# Fitting an antibody Fv to an MmcQ/YjbR family protein

The binder covers a helix, neighbouring strands and several loops on an MmcQ/YjbR family DNA-binding protein from Actinomycetes. This surface mixes acidic side chains, arginines, hydrophobic residues and exposed backbone.

Target sequence: MADVSDGGVDADEVLRLIGGLAGVERHQSREDVAFRVRGKGFAYLSEDGETLVVKATRDEQAALVLDNPVAYERSHCSGRFGWVLVRLAHVPPDELAELVTEAWLLTAPRRLTAGRPDAVG

Starting Fv: VH: QVQLVQSGAEVKKPGASVKVSCKASGYTFTKRTIHWVRQAPGQGLEWMGRISPKSGRKKYAPRLQDRVTMTRDTSTSTVYMELSSLRSEDTAVYYCARARLTSIDYWGQGTTVTVSS VL: DVVMTQSPLSLPVTLGQPASISCKSSQSIVELGWDLYVNWFQQRPGQSPRRLIYEVSKRSSGVPDRFSGSGSGTDFTLKISRVEAEDVGVYYCMQNLYSPYTFGQGTRLEIK

Folding the sequences together gives this model.
Amino acid sequence: MADVSDGGVDADEVLRLIGGLAGVERHQSREDVAFRVRGKGFAYLSEDGETLVVKATRDEQAALVLDNPVAYERSHCSGRFGWVLVRLAHVPPDELAELVTEAWLLTAPRRLTAGRPDAVG
Amino acid sequence: QVQLVQSGAEVKKPGASVKVSCKASGYTFTKRTIHWVRQAPGQGLEWMGRISPKSGRKKYAPRLQDRVTMTRDTSTSTVYMELSSLRSEDTAVYYCARARLTSIDYWGQGTTVTVSS
Amino acid sequence: DVVMTQSPLSLPVTLGQPASISCKSSQSIVELGWDLYVNWFQQRPGQSPRRLIYEVSKRSSGVPDRFSGSGSGTDFTLKISRVEAEDVGVYYCMQNLYSPYTFGQGTRLEIK
Repeated sequence: MADVSDGGVDADEVLRLIGGLAGVERHQSREDVAFRVRGKGFAYLSEDGETLVVKATRDEQAALVLDNPVAYERSHCSGRFGWVLVRLAHVPPDELAELVTEAWLLTAPRRLTAGRPDAVG
Repeated sequence: QVQLVQSGAEVKKPGASVKVSCKASGYTFTKRTIHWVRQAPGQGLEWMGRISPKSGRKKYAPRLQDRVTMTRDTSTSTVYMELSSLRSEDTAVYYCARARLTSIDYWGQGTTVTVSS
Repeated sequence: DVVMTQSPLSLPVTLGQPASISCKSSQSIVELGWDLYVNWFQQRPGQSPRRLIYEVSKRSSGVPDRFSGSGSGTDFTLKISRVEAEDVGVYYCMQNLYSPYTFGQGTRLEIK
């Protein structure tokens, strides 16, 4: 019985990941927990812990849904952004970490992102 | 008026199993997780695990994962915790508790399980 | 597992006097600026636990303002500004960042 693989990412892992990003505020909004930087939202965790909606580009939204429709679904589009609904039970943890970091990079002011060593993204 | 009503006290012999129920009311059952926490006599609190009622997805404390099973029935808004291969050190009050994500906010009345030979 | 260590384990207090309970974690549960993962529960004699404080410092609904929580990193504190007779019971801190979630050993508050 070495592992009980439940796949994906748990809500406490999401909270740790997002809490590691500079300048992030947690805010209860409607039935979600909103994560914002300087008042701008970039990720929304459902209160049941099953889904995370993250900001992405429209191109990345389309690519994620095409490549892994079990884990990723189109949420909505807003301007140049395409928001991705992530099914936390099915998302690989390293992919979620990248997506959350990229959502934060799209949203945070430059002085918060300038010290980030894992550039690129 | 959130309520978590648990099944009644149980007396079991070592090696048996126990299944405790927890019926939720006063909120949307599928929107909150349910955790199980136990308290041995004169001791502190031990987290046993959690279940998401919407998906049935579970996480168990590693110390108990071989013996604990959590299930739910959304039609009756009820969660179940079953502990197998009971030992005397499993004698405890077993609580179900509702959580917003990972933050426990309401507790059931507790179910006393006594394991004695 | 993250170990939560409370002190004192026994706390006799005179009515009307302040009380303070410390809870220390074996590793930081506040990474990069978030203090969201420590909770305090009160268990009165013969009753189920009741949440007093969540997210380190937020009082639950119906909790008197004489209760306050604070802390960061590894060090967290529950304070009662003026102890009343109804405050008798056992107080537990809990961390909910790293699974398995873990509780302190409990602090028994008694009136002298």

Every structure and binding outcome here comes from computation rather than experiment. Numbering is sequential along each chain and follows no antibody scheme. Binder residues are marked heavy or light; all others belong to the target. Each round is compared with the incumbent, the best design so far.

## Round 1

How does light Leu32Pro affect affinity for the target?

Result: Predicted affinity increases, and this design becomes the incumbent. In CDR-L1, leucine rested against target Gly20, whereas proline only grazes Gly19. The contacts do not explain the gain, but proline's restricted backbone may favor a useful loop shape.

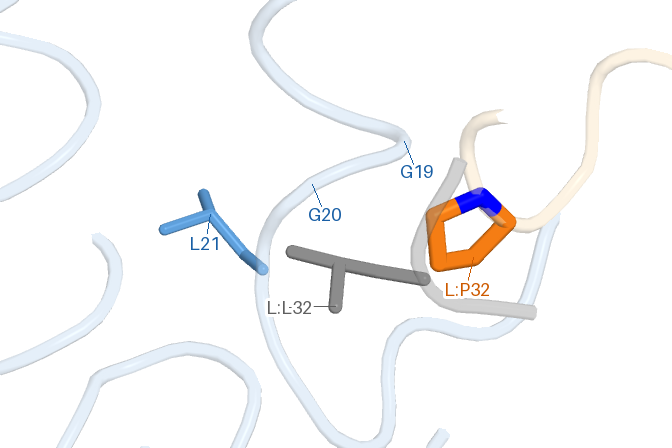
Light Leu32Pro, with the old side chain gray, the new one orange, and target Gly19, Gly20 and Leu21 blue. The close-ups each come from a single predicted structure, whose polar contacts are dashed; the text counts only contacts that most of the models share.

## Round 2

Is light Leu97Met something I'd regret ordering?

Result: Not really; predicted binding is about the same, and the incumbent stays. Both CDR-L3 residues lie against target Arg16 and hydrogen-bond to it through their backbone. Methionine gives up contact with Leu15, amid mixed gains and losses elsewhere.

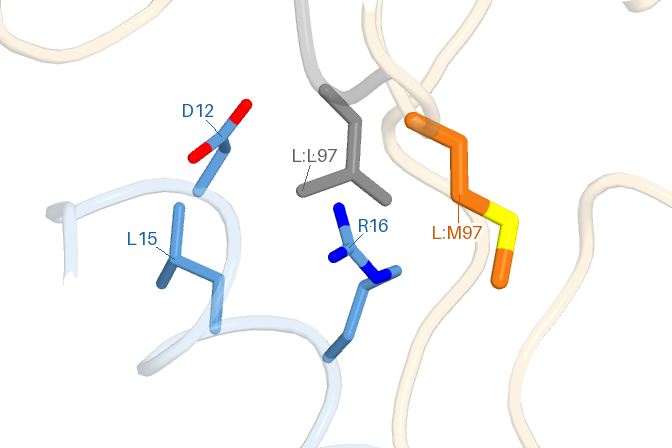
Light Leu97Met beside target Asp12, Leu15 and Arg16.

## Round 3

Would heavy Thr33Asn + light Glu31Asn + light Pro32Leu tighten or loosen the grip?

Result: Loosen it, in the model, so none is kept. Heavy position 33 still only brushes target Asp48. Light Asn31 gains a hydrogen bond to the Arg16 backbone, and light Leu32 returns to Gly20. Losing proline may outweigh these additions, though the substitutions cannot be separated.

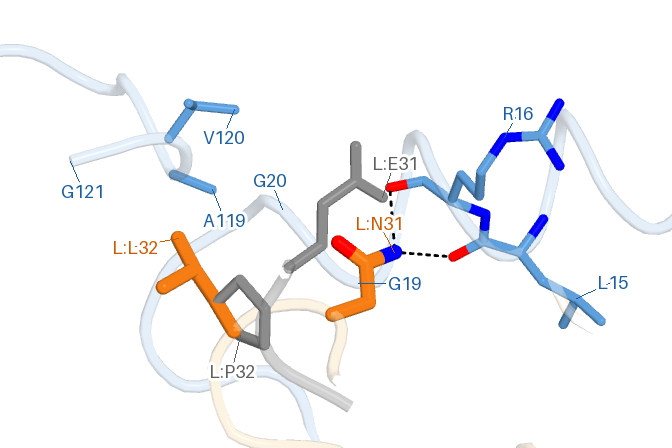
Light Glu31Asn + light Pro32Leu near target Arg16, Gly19 and Gly20.

## Round 4

What does light Tyr101His do to affinity?

Result: Computed affinity decreases, so tyrosine stays. From CDR-L3, it presses against target Asp12 and hydrogen-bonds to it. Histidine hardly reaches that residue, probably because it is too short to replace the tyrosine hydroxyl.

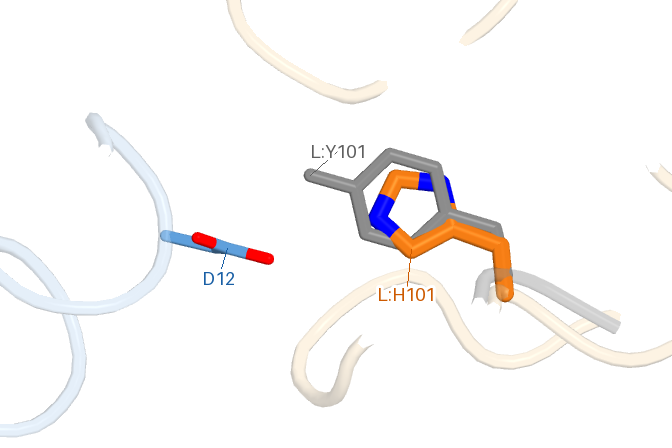
Light Tyr101His facing target Asp12.

## Round 5

Would I regret ordering light Tyr37Phe?

Result: Not really; modelled binding is essentially unchanged, and the incumbent stands. Phenylalanine keeps this CDR-L1 ring against target Leu15 but loses the packing and hydrogen bond with Arg26, which appear dispensable here.

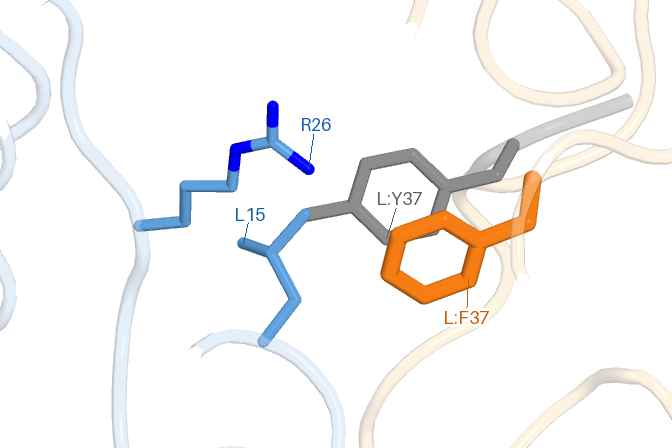
Light Tyr37Phe with target Leu15 and Arg26.

## Round 6

Would light Pro32Leu + light Leu36Gly + light Ser99Thr tighten or loosen the hold?

Result: The prediction is a looser hold, and the set is dropped. Light Leu32 meets target Gly19 and Gly20, but light Gly36 has no side chain to lay against Arg26. Light Thr99 merely skims Asp12. Removing proline and adding glycine could both slacken CDR-L1, though neither effect is isolated.

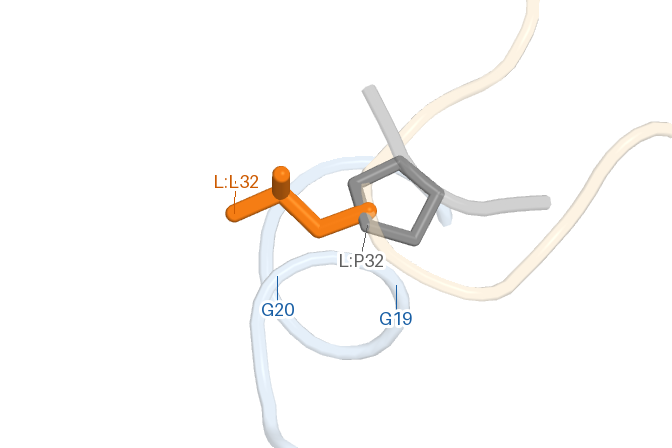
Light Pro32Leu beside target Gly19 and Gly20.

## Round 7

How does affinity respond to heavy Arg32Lys + light Gly33Ser + light Ser99Thr?

Result: Predicted affinity increases, and all three enter the incumbent. Light Gly33 had no stable contact. Serine nestles against target Gly19 and Val24, forms a backbone-to-backbone hydrogen bond with Gly19, and bonds to the backbone of Leu21, Gly23 and Val24.

In CDR-H1, heavy Lys32 forms a salt bridge with Glu47, which arginine only grazed. Light Thr99 remains peripheral. The serine and lysine are both plausible contributors, but this round cannot divide the credit.

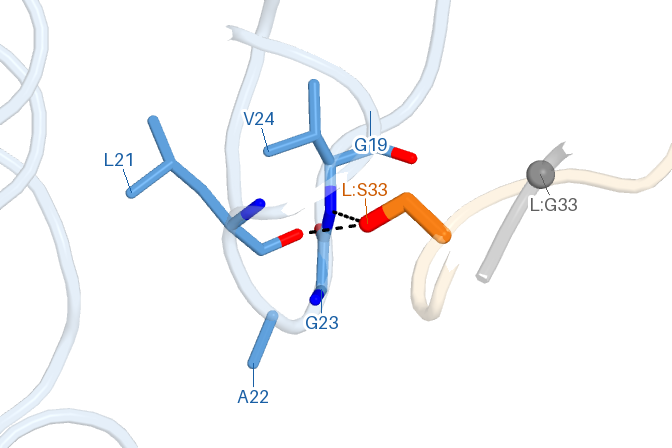
Light Gly33Ser near target Gly19, Leu21, Gly23 and Val24, with the old binder laid onto the new pose.

## Round 8

Is heavy Arg100Glu an order I'd regret?

Result: Probably; predicted binding gets worse, so arginine stays. This CDR-H3 arginine lies against target Gln28, hydrogen-bonds to the Ser29 backbone and pairs with Glu47. Glutamate retains only a faint touch on Gln28. It is shorter, and Glu47 may repel it.

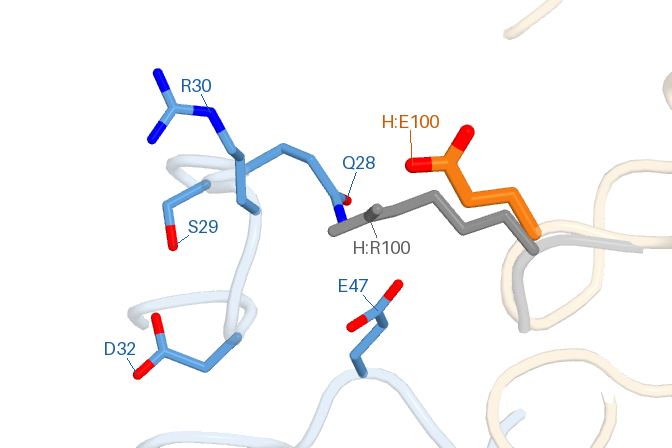
Heavy Arg100Glu among target Gln28, Ser29 and Glu47.

## Round 9

Would light Ser33Ile tighten or loosen the grip?

Result: Loosen it, by prediction, and serine is retained. Isoleucine still contacts target Gly19 and Val24, but the position's hydrogen bonds vanish and light Trp34 loses its contact with Val24. A branched hydrocarbon seems poorly suited to this exposed polar backbone.

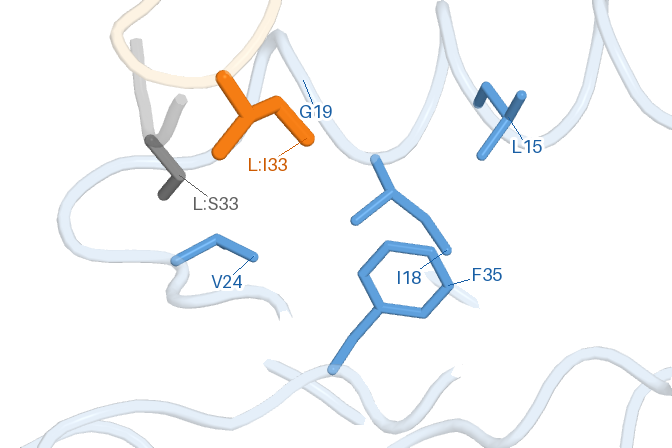
Light Ser33Ile near target Ile18, Gly19 and Val24, with the old binder laid onto the new pose.

## Round 10

What effect does light Leu97Met have on the present incumbent's affinity?

Result: Computed affinity increases, and methionine is carried forward. Its contacts with target Arg16 match leucine's. Elsewhere, heavy Arg57 gains a salt bridge with Glu50 and light Trp34 meets Leu15, while heavy Arg100 loses its bridge to Glu47.

Local contacts do not explain the gain. Since this substitution was neutral in round 2, its value apparently depends on the surrounding sequence.

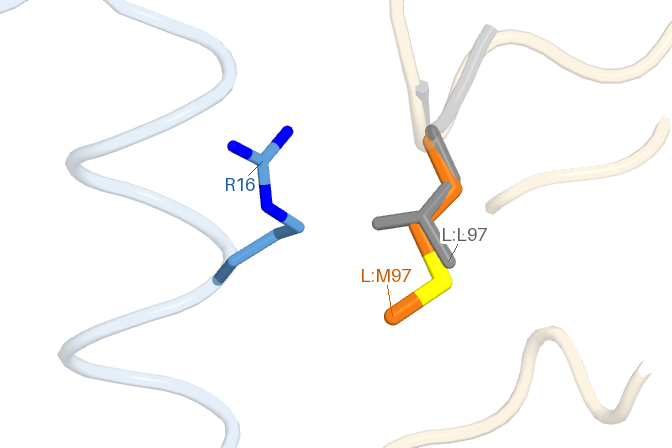
Light Leu97Met beside target Arg16.

## Round 11

Would I regret choosing light Glu31Leu?

Result: Not really; expected binding is about level, and the incumbent remains. Leucine preserves the packing against target Arg16 and Gly19 but drops the hydrogen bond to the Gly20 backbone, suggesting that this bond adds little.

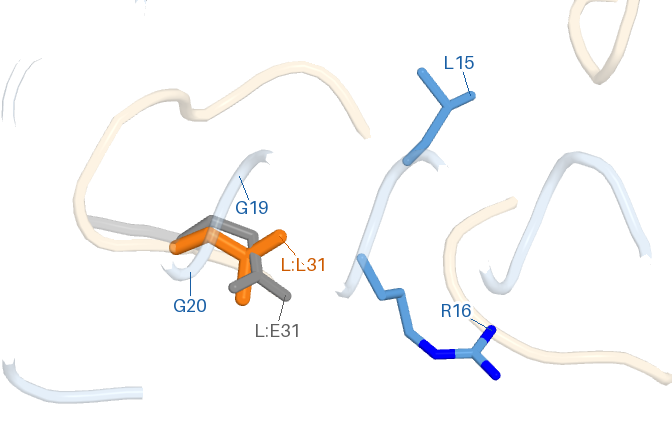
Light Glu31Leu alongside target Arg16, Gly19 and Gly20.

## Round 12

Does light Pro32Asn tighten or loosen the hold?

Result: It loosens the modelled hold, so proline stays. Asparagine keeps contact with target Gly20 and even adds a hydrogen bond to its backbone, while some heavy-chain contacts disappear. As in round 1, loop shape may matter more here than direct contact.

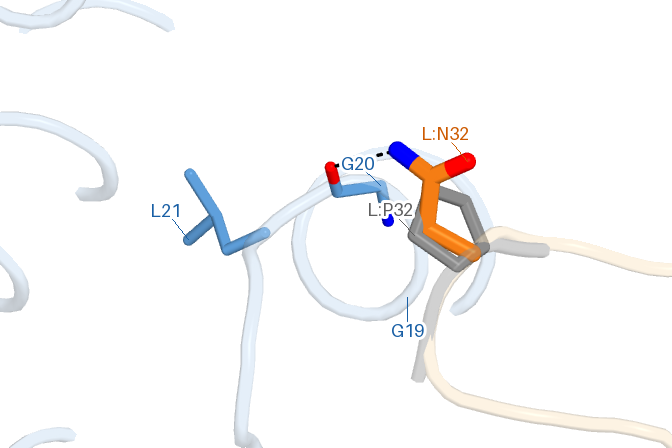
Light Pro32Asn near target Gly19, Gly20 and Leu21.

## Round 13

How does light Ser33Gly change affinity?

Result: Predicted affinity decreases, and the incumbent keeps serine. Glycine preserves the backbone bond with target Gly19 but loses the packing and the bonds to Leu21, Gly23 and Val24. This reversal isolates one substitution from round 7 and supports a contribution from the serine side chain itself.

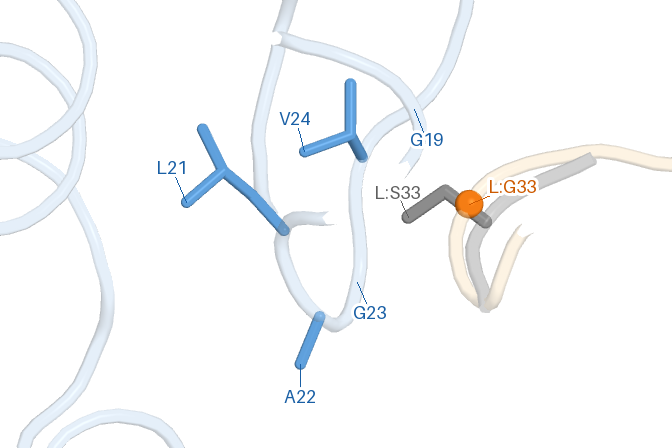
Light Ser33Gly with target Gly19, Leu21, Gly23 and Val24.

## Round 14

Is heavy Thr33His something I'd regret ordering?

Result: Not really; computed binding hardly moves, and histidine is not adopted. It reaches from CDR-H1 to hydrogen-bond with the backbone of target Asp48, where threonine made no lasting contact. The cost of shedding water may offset the new bond.

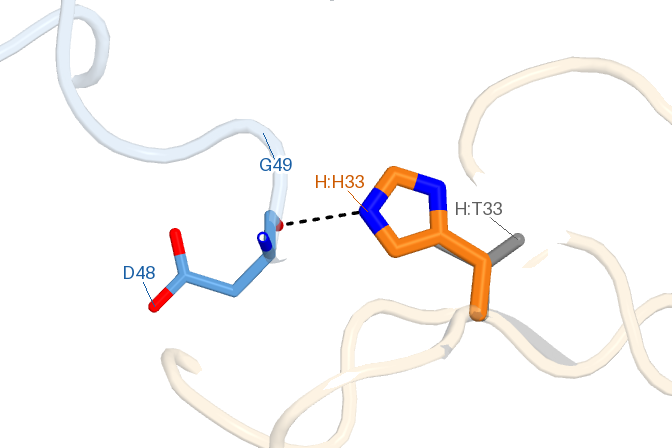
Heavy Thr33His beside target Asp48 and Gly49.

## Round 15

Would heavy Arg100Ser + light Glu31Asp + light Met97Tyr tighten or loosen the grip?

Result: A looser grip is predicted, and the incumbent stands. Heavy Ser100 loses target Gln28 and Ser29, light Asp31 keeps only Gly19, and light Tyr97 maintains the Arg16 contacts. Removing heavy Arg100 is a plausible cause given round 8, but the other substitutions may share responsibility.

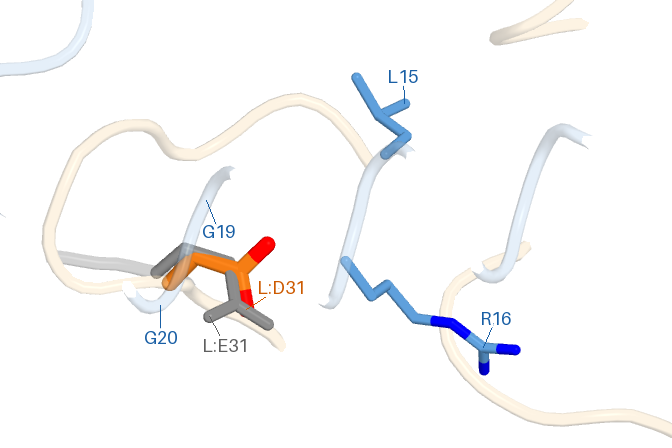
Light Glu31Asp near target Arg16, Gly19 and Gly20.

## Round 16

What happens to affinity with heavy Ser103Asn + light Glu31Tyr + light Ser33Asn?

Result: Modelled affinity decreases, so none is adopted. Heavy position 103 makes no persistent contact either way. Light Tyr31 trades the hydrogen bond to target Gly20 for packing. Light Asn33 still bonds to the target backbone but no longer packs against Gly19. It may fit less snugly than serine, although the cause is not isolated.

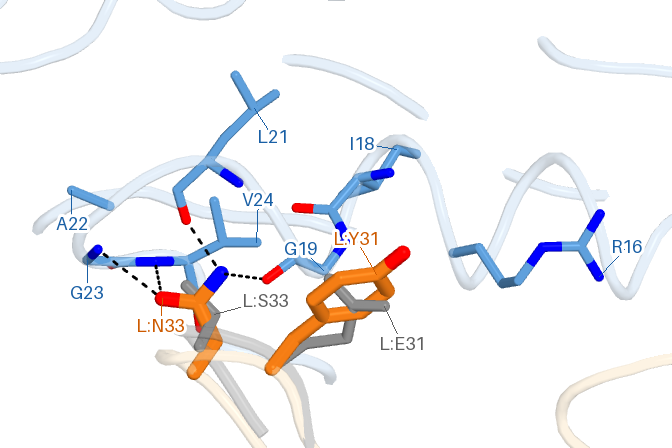
Light Ser33Asn + light Glu31Tyr near target Arg16, Gly19, Leu21, Gly23 and Val24.

## The final design

The best design is the incumbent from round 10, predicted to bind far better than the start. It carries heavy Arg32Lys + light Leu32Pro + light Gly33Ser + light Leu97Met + light Ser99Thr.

Final Fv: VH: QVQLVQSGAEVKKPGASVKVSCKASGYTFTKKTIHWVRQAPGQGLEWMGRISPKSGRKKYAPRLQDRVTMTRDTSTSTVYMELSSLRSEDTAVYYCARARLTSIDYWGQGTTVTVSS VL: DVVMTQSPLSLPVTLGQPASISCKSSQSIVEPSWDLYVNWFQQRPGQSPRRLIYEVSKRSSGVPDRFSGSGSGTDFTLKISRVEAEDVGVYYCMQNMYTPYTFGQGTRLEIK

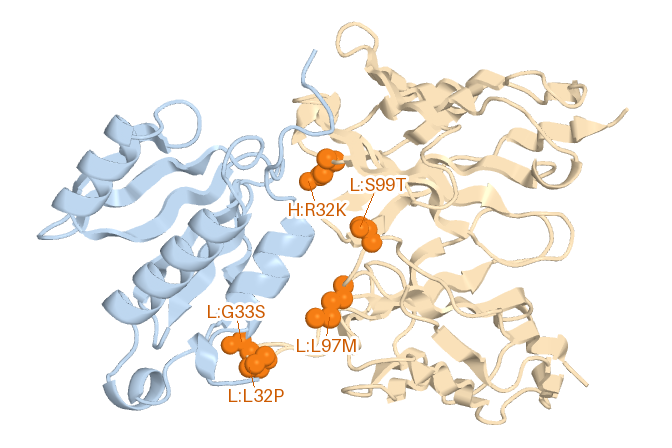
The final complex, with the target pale blue, the binder pale orange and side chains that differ from the start as orange spheres.

## What this target wants

The predictions favor a positively charged heavy chain over the target's acidic residues. In the confidently modelled final interface, heavy Arg50, Arg57 and Lys59 pair with target Asp10, heavy Lys32 with Glu47, and heavy Lys54 with Asp48. Heavy Arg100 supplies the long reach to Gln28 and Ser29.

Hydrophobic contact comes from heavy Leu101 against target Ala11 and Leu45, and from light Trp34 against Leu15, Ile18, Val24 and Phe35. Light Glu55 pairs with target Arg26. These binder residues were never varied, so their importance is inferred from structure alone.

The clearest predicted preferences lie in CDR-L1: proline at light 32, probably for shape, and a small hydroxyl-bearing serine at light 33 for the exposed backbone from target Gly19 to Val24. Tyrosine is preferred to histidine at light 101, while methionine at light 97 helps only in the later background.

The predictions argue against replacing light Pro32, putting glycine or a bulky hydrophobic residue at light 33, or making heavy 100 acidic. They also caution against choosing a substitution merely because it adds a hydrogen bond.